Side-chain changes in a minibinder against a fungal PRELI/MSF1 protein

The target was a PRELI/MSF1 domain-containing protein from Xylariales, possibly a single domain of a longer chain.

Target sequence: MKVFSNKCTFNYSWEEVSAANWQKYCPWNEKSTHVIAVDTLSREVDSETGILRTERLITCKQSVPDWLKAVIGCTESSQVLETSYVNPTEKTVTMVSQNITWANLVRVQETVIYRPVSATQTEFEQAARITALCGGWQRIKNSIEDSLVTRFKENAMKGKEGFECVLEMSRRVFAEERERERLLLNQGKMMA

Starting binder: MKLRLREFDEKVEEKFFKIFPNNPELQIWFRRLLEYDPDYSKEDDDEPFTSFEEYLEYKRKLR

Structure prediction before any mutation:
Amino acid sequence: MKVFSNKCTFNYSWEEVSAANWQKYCPWNEKSTHVIAVDTLSREVDSETGILRTERLITCKQSVPDWLKAVIGCTESSQVLETSYVNPTEKTVTMVSQNITWANLVRVQETVIYRPVSATQTEFEQAARITALCGGWQRIKNSIEDSLVTRFKENAMKGKEGFECVLEMSRRVFAEERERERLLLNQGKMMA
Amino acid sequence: MKLRLREFDEKVEEKFFKIFPNNPELQIWFRRLLEYDPDYSKEDDDEPFTSFEEYLEYKRKLR
């Protein structure tokens, strides 16, 4: 088993981050081109806490080294199940992910947490646990795990850059919406 | 293109507003949280959006 961890701070409020978070996989995020589909399987609000739980199937392009193709077979895509929890009172976004594709050969488990550290800053924490489950020698297992840790490092750097662009686009839209809301309130139409 | 989240979001928005009926700031935040979620799937790649603004304009025309 290998562990990847990452922590950073975004200079955006939790309200901005929680709303923009969905867009990290979108086509206009130039740093997430490996994601080809996001399918929402369920969405529910807990009637006692107000926590929004969303289950999603994430489909990604897979670039597989030739030696790994011999072990896992030829496939063009992989799937991950993501469950997210948006807590309005604790002001957290928690995402828990697990691979579906090749789950009998490797287990990849990821947890991401967003939480505010100030009125204008949000902390991001990411942890991924990678365990090769295939039979064979420990060196082969270590090579699989190390390769996936490296891929996590690469995706994390791209992911941070892409999400910052998404947040900046979201901030511009938010500013325009607040101006429209202000104008409509002055006309008395917002309270209809 | 169809908004694939519409059925989920109408139900959860209604429930959320009942939980927090006297908190308009939280209600506005929750509506934005749902609205900012793109309806993306591999079946809808005919006309990919190039920006969030373009996507939001499209979503609002369907409402």
């Amino acid at each position: 088993m290998k562990v990847f961890s990452n922590k950073c701070t975004f200079n955006y409020s939790w309200e901005e981050v929680s709303a923009a978070n969905w867009q990290k996989y979108c086509p206009w995020n130039e740093k997430s081109t490996h994601v080809i589909a996001v399918d929402t399987l369920s969405r529910e609000v807990d009637s006692e806490t107000g926590i929004l739980r969303t289950e999603r199937l994430i489909t990604c392009k897979q670039s597989v080294p030739d030696w790994l193709k011999a072990v896992i077979g030829c496939t063009e895509s992989s799937q991950v199940l993501e469950t997210s929890y948006v807590n309005p009172t604790e002001k957290t976004v928690t995402m828990v992910s697990q691979n579906i594709t090749w789950a009998n050969l490797v287990r990849v488990q990821e947890t991401v947490i967003y939480r505010p550290v100030s009125a204008t800053q949000t902390e991001f924490e990411q942890a991924a646990r990678i365990t090769a489950l295939c039979g064979g020698w420990q060196r082969i297992k270590n090579s699989i795990e190390d390769s996936l840790v490296t891929r996590f490092k690469e995706n994390a750097m791209k992911g941070k850059e892409g999400f910052e662009c998404v947040l900046e686009m979201s901030r511009r839209v938010f500013a325009e919406e607040r101006e429209r809301e202000r104008l409509l309130l002055n006309q008395g139409k917002m309270m209809a | 293109m169809k908004l694939r989240l519409r059925e989920f979001d109408e139900k959860v928005e209604e429930k959320f507003f009942k939980i927090f009926p006297n908190n308009p700031e939280l209600q506005i935040w929750f509506r934005r949280l749902l609205e900012y979620d793109p309806d993306y799937s591999k079946e809808d790649d005919d006309e990919p959006f190039t920006s969030f603004e373009e996507y939001l304009e499209y979503k609002r025309k369907l409402r």

The 63-residue binder lay across the target with three helices. The first followed the target strand from Thr40 to Val45. The second set Trp29 and Leu33 against the target helix bearing Ser18, and the loop after it passed the target's Trp22 and Pro27. The third placed Phe52 between the target's Trp28 and Val173.

All structures and effects on binding described here were computed, and none has been checked by experiment. Each design was made from, and compared with, the best one so far, called the template.

1. V12T altered a valine in the binder's first helix that rested on the target's Arg43, Glu44 and Val45. The predicted effect was negative. Threonine kept only the contact with Val45. It is nearly the same shape as valine, so its polar hydroxyl may have been unwelcome beside this hydrophobic side chain.

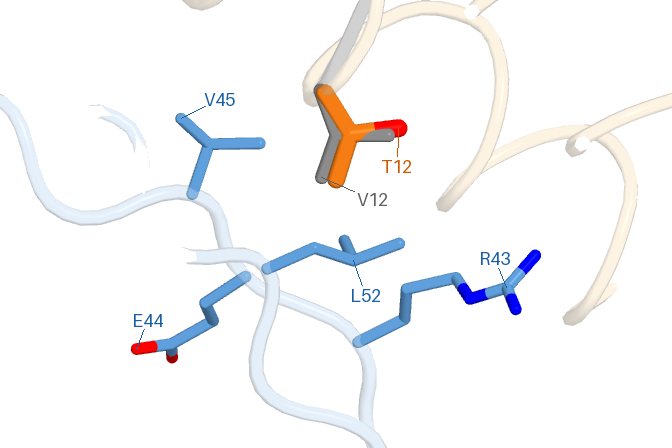
V12T is shown with target residues Arg43, Glu44, Val45 and Leu52, with the old side chain gray, the new one orange and the target blue. Only one of the repeated predictions is pictured each time, with dashes for its possible hydrogen bonds; only those that persist from model to model count as bonds in the text.

2. P38V replaced a binder loop proline that lay against the target's Trp22 and Gln23. The design scored level with the template, which was retained. Valine kept Gln23 and exchanged Trp22 for Cys26 and Trp28, suggesting that either small nonpolar residue could serve here.

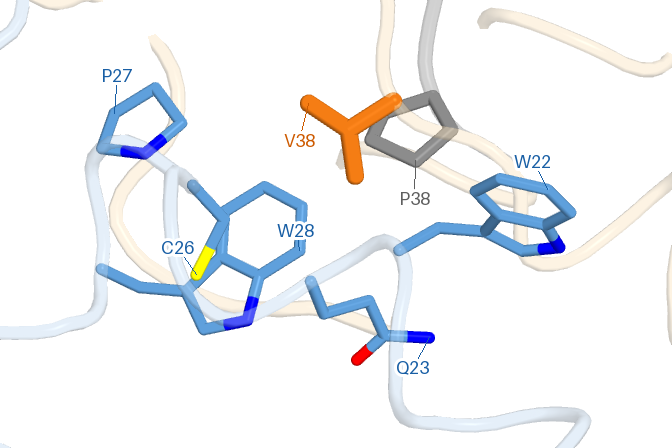
P38V is shown near target residues Trp22, Gln23, Cys26, Pro27 and Trp28.

3. K15L/I19W/Y55F changed the binder's Lys15, which touched the target's Val45 and Ser47; Ile19, also on Ser47; and Tyr55, on target Trp28. The predicted effect was strongly negative. Phenylalanine preserved the Trp28 contact, but leucine only grazed Val45. Tryptophan spread across target Ser47 to Gly50 and hydrogen-bonded to the Ser47 backbone, while binder Phe20 lost target Thr89. The bulky ring may have disturbed this end of the helix, although no mutation could be blamed individually.

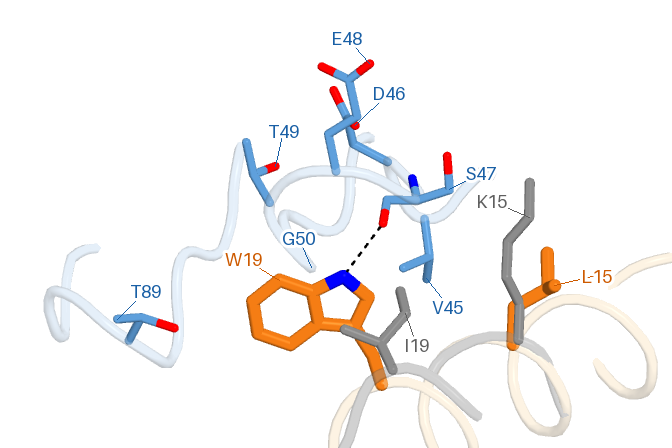
I19W and K15L are shown with target residues Val45 to Gly50 and Thr89.

4. In L26I/F30Y/D37R, the binder's original leucine touched target Pro88, its phenylalanine touched Leu52, and its aspartate lay on Trp22 with salt bridges to Arg43 and Arg56. The design scored far below the template. Isoleucine and tyrosine scarcely reached their partners, and the new arginine found no stable contact. Repulsion from the two target arginines was a plausible cause, alongside the looser packing.

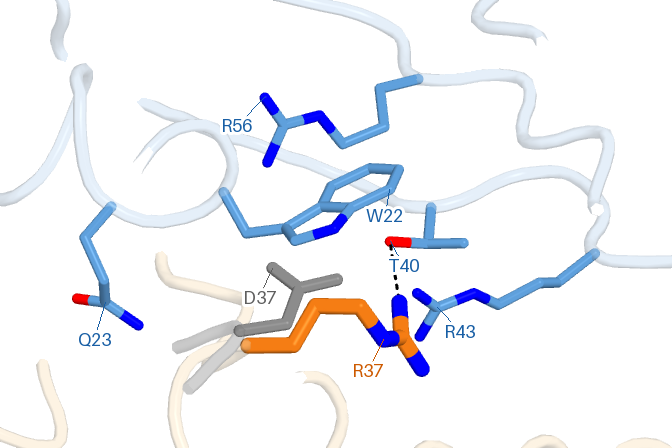
D37R is shown with target residues Trp22, Gln23, Thr40, Arg43 and Arg56.

5. W29L/Y36V/R60K included the binder tryptophan that sat among the target's Trp14, Glu15, Val86 and Pro88 and hydrogen-bonded to Ser18. Binder Tyr36 touched target Ala19 and Gln23, and binder Arg60 paired with target Glu177. The predicted effect was strongly negative, and the binder could not be placed reliably. Leucine can neither fill a tryptophan's space nor donate its side-chain hydrogen bond, which made W29L a likely but unproven cause.

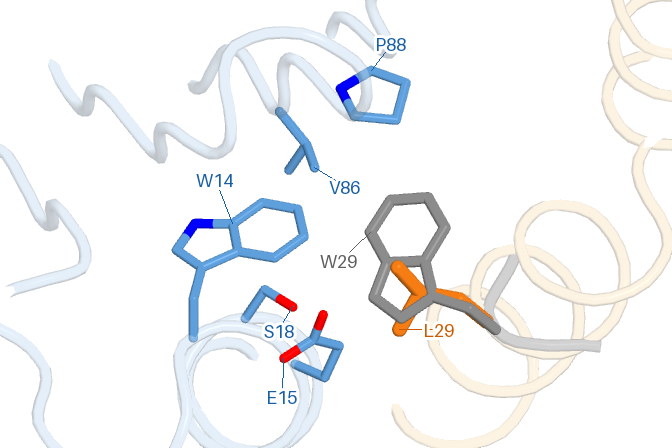
W29L is shown with target residues Trp14, Glu15, Ser18, Val86 and Pro88.

6. V12I/F52Y/R60K revisited the binder's Val12, on the target strand, and Arg60, paired with target Glu177. It also changed Phe52, which nestled among the target's Gln23, Trp28, Ser170 and Val173. This design scored below the template. Isoleucine lost Glu44, tyrosine traded Gln23 and Ser170 for Met169, and lysine formed no lasting contact. Binder Phe8 also slipped off target Thr40 and Ser42, so the cost may have been spread across the interface.

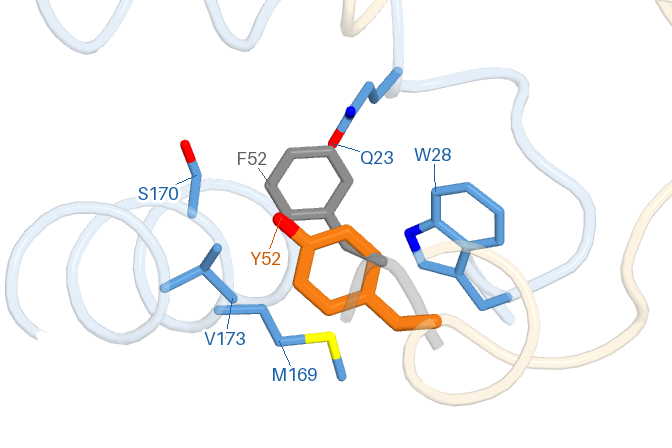
F52Y is shown with target residues Gln23, Trp28, Met169, Ser170 and Val173.

7. D37S changed only the binder aspartate that touched target Trp22 and formed salt bridges with Arg43 and Arg56. The predicted effect was positive, and this design became the template. Serine stayed on Trp22 and hydrogen-bonded to Arg43. The salt bridges were evidently dispensable in the model, perhaps because a small neutral group is easier to bury beside an aromatic ring than a carboxylate.

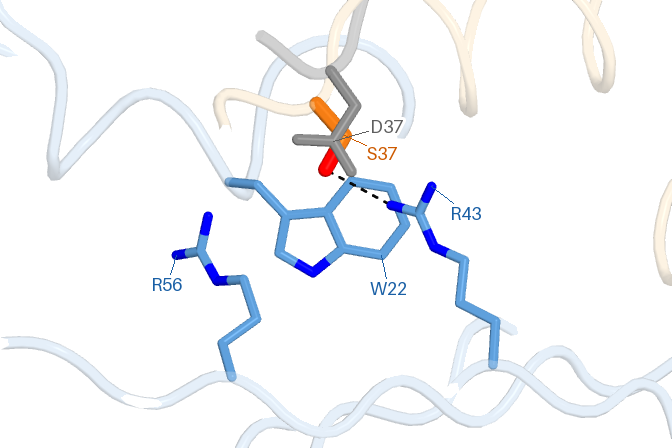
D37S is shown with target residues Trp22, Arg43 and Arg56.

8. F8L/Y36A/Y55W replaced three binder aromatics. Phe8 covered target Thr40 to Arg43, Tyr36 touched Ala19 and Phe174 and bonded through its backbone to Gln23, and Tyr55 rested on Trp28. The predicted effect was neutral, leaving the template unchanged. Leucine reached only Ser42, alanine made little contact, and tryptophan kept Trp28. A new hydrogen bond from binder Trp29 to the backbone of target Glu15 may have helped offset the losses.

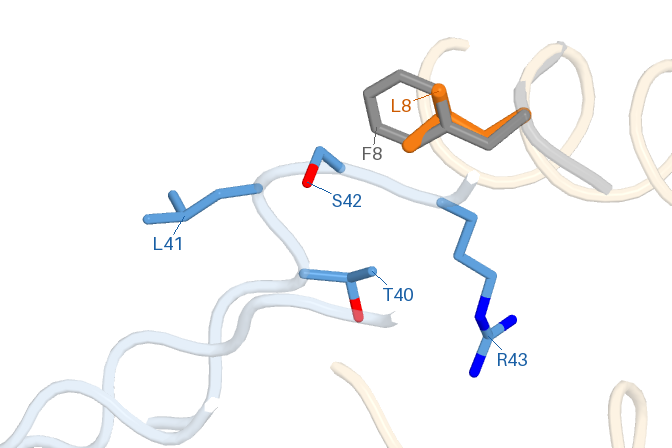
F8L is shown with target residues Thr40, Leu41, Ser42 and Arg43.

9. R4K/V12A/Y36S altered the binder's Arg4, hydrogen-bonded to the backbone of target Thr40; Val12, on target Arg43 to Val45 and Leu52; and Tyr36, on target Ala19, Gln23 and Phe174. The design scored about the same as the template and was not adopted. All three replacements merely brushed the target, while binder Tyr40 gained a hold on target Val35. Alanine's apparent tolerance suggested that polarity, more than lost packing, had been the trouble with V12T.

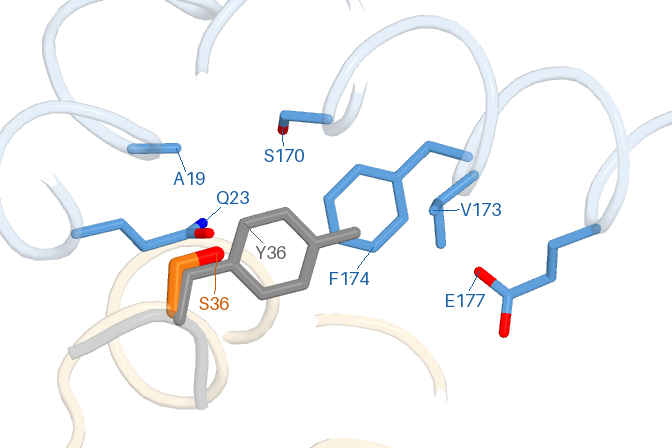
Y36S is shown with target residues Ala19, Gln23, Ser170, Val173, Phe174 and Glu177.

10. R4T again removed the binder arginine bonded to the backbone of target Thr40. Here the predicted effect was negative. Threonine made no consistent contact, and the binder's Phe8, Val12 and Leu33 each lost some packing. Since lysine had been accepted in design 9 without that bond, length or positive charge may have mattered more.

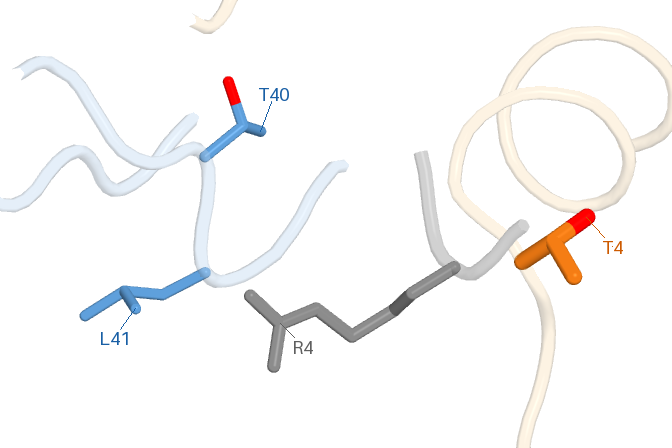
R4T is shown with target residues Thr40 and Leu41.

11. Y36S/Y40F/E53K combined the change at binder Tyr36, on target Ala19, Gln23 and Phe174, with two others. Binder Tyr40 lay on target Cys26, Pro27 and Val38, and binder Glu53 touched target Val173 and paired with Arg172. The design scored above the template and replaced it. Serine made only light contact. Phenylalanine kept a backbone hydrogen bond with Val38 and added Tyr25, Ile36 and Ala37, while lysine paired with Glu176, though near the like-charged Arg180. A ring without a hydroxyl probably suited this largely nonpolar patch, but the mutations' separate contributions were unresolved.

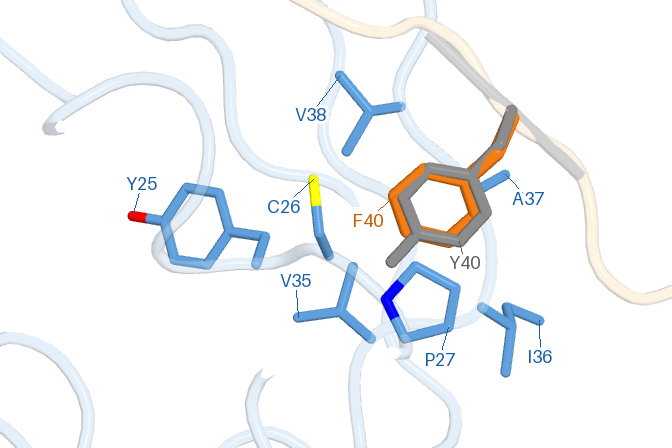
Y40F is shown with target residues Tyr25 to Pro27 and Val35 to Val38.

12. F8M/L26R/F52Y changed the binder's Phe8, on target Thr40 to Arg43; Leu26, just reaching Pro88; and Phe52, among Gln23, Trp28, Met169, Ser170, Val173 and Phe174. The predicted effect was negative. Arginine gained a hydrogen bond to the Pro88 backbone, but methionine lost Arg43, and tyrosine lost Ser170 and Phe174. As in design 6, the added hydroxyl may have kept the ring from seating fully, though other mutations accompanied it both times.

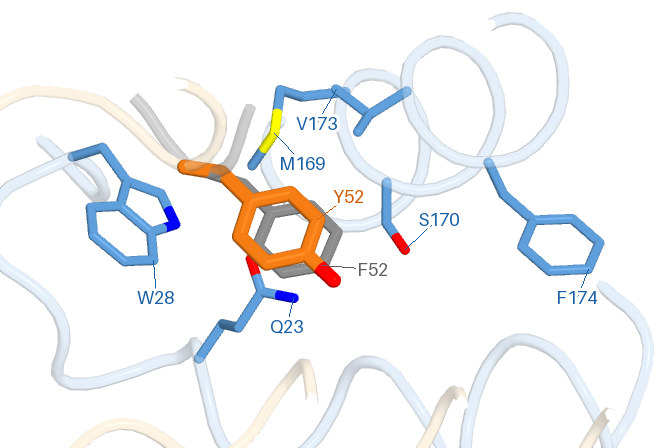
F52Y is shown with target residues Gln23, Trp28, Met169, Ser170, Val173 and Phe174.

13. K11G/F40K/F52L replaced the binder's Lys11, paired with target Glu44; Phe40, on the patch around target Pro27 and Val38; and Phe52, between target Trp28 and Val173. It scored far below the template. Neither glycine nor the new lysine held on to the target, whereas leucine kept all its partners except Met169. Putting a charge in place of the well-packed Phe40 was probably costly, and glycine may also have weakened the first helix.

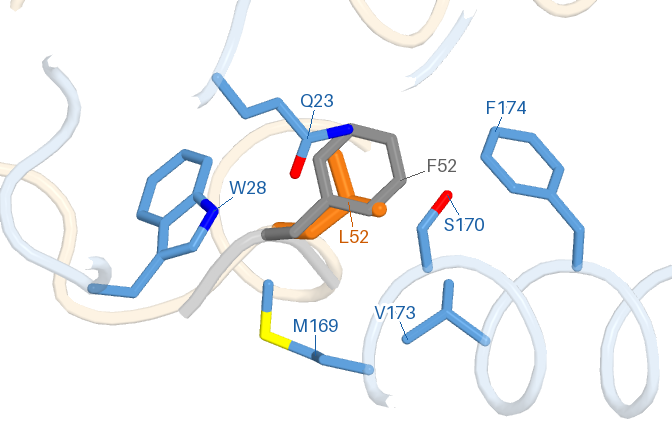
F52L is shown with target residues Gln23, Trp28, Met169, Ser170, Val173 and Phe174.

14. F16M/L33F/S36R involved the binder's Phe16, on target Pro88; Leu33, enclosed by target Ser18, Ala19, Trp22 and Val86; and Ser36, lightly touching near target Ala19. The predicted effect was strongly negative, with no dependable binding arrangement. Larger side chains at 33 and 36 might have crowded the target helix, but there were no reliable contacts to confirm this.

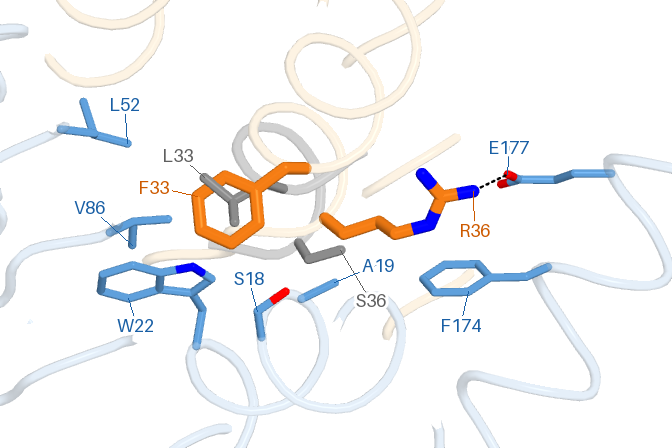
L33F and S36R are shown with target residues Ser18, Ala19, Trp22, Leu52, Val86, Phe174 and Glu177.

15. L34W/S36I/P38F enlarged the binder's Leu34, on target Arg43; Ser36, skimming Ala19, Trp22, Gln23 and Phe174; and Pro38, on Cys26 and Trp28. The design scored well below the template. Isoleucine packed more closely and phenylalanine added Gln23 and Pro27, but tryptophan hardly met Arg43. The binder's Leu5 and Phe8 both lost target Thr40, suggesting that the added bulk shifted the first helix.

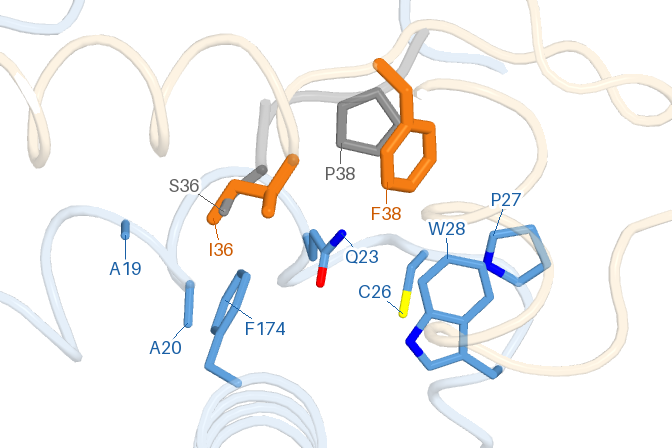
P38F and S36I are shown with target residues Ala19, Ala20, Gln23, Cys26 to Trp28 and Phe174.

Design 11 was the best overall. It carried Y36S/D37S/Y40F/E53K, scored above the starting binder and had a confidently predicted interface.

Final binder: MKLRLREFDEKVEEKFFKIFPNNPELQIWFRRLLESSPDFSKEDDDEPFTSFKEYLEYKRKLR

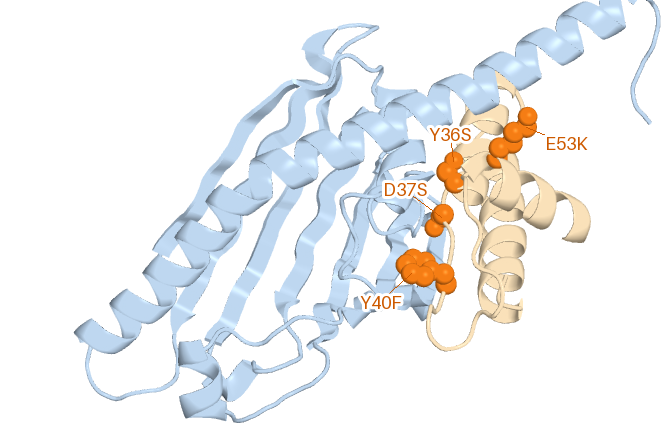
The final complex is shown with the target pale blue, the binder pale orange and the mutated side chains as orange spheres.

The predictions favored a binder built around hydrophobic anchors: Trp29 and Leu33 against the target's Ser18 and Val86, Phe40 on its Pro27 and Val38 patch, and Phe52 between its Trp28 and Val173. Support for these came from their contacts and from combined mutations. Single mutations gave firmer evidence for serine over aspartate at binder position 37, and for valine at 12 and arginine at 4 over threonine. Position 36 accepted small residues, and 38 took proline or valine. At the edges, the binder's Lys11, Lys53 and Arg60 met target glutamates. The predictions argued against charge at 37 or 40, a hydroxyl at 12 and possibly 52, shrinking Trp29, and added bulk at 19, 33, 34 or 38, even where a larger residue made new contacts.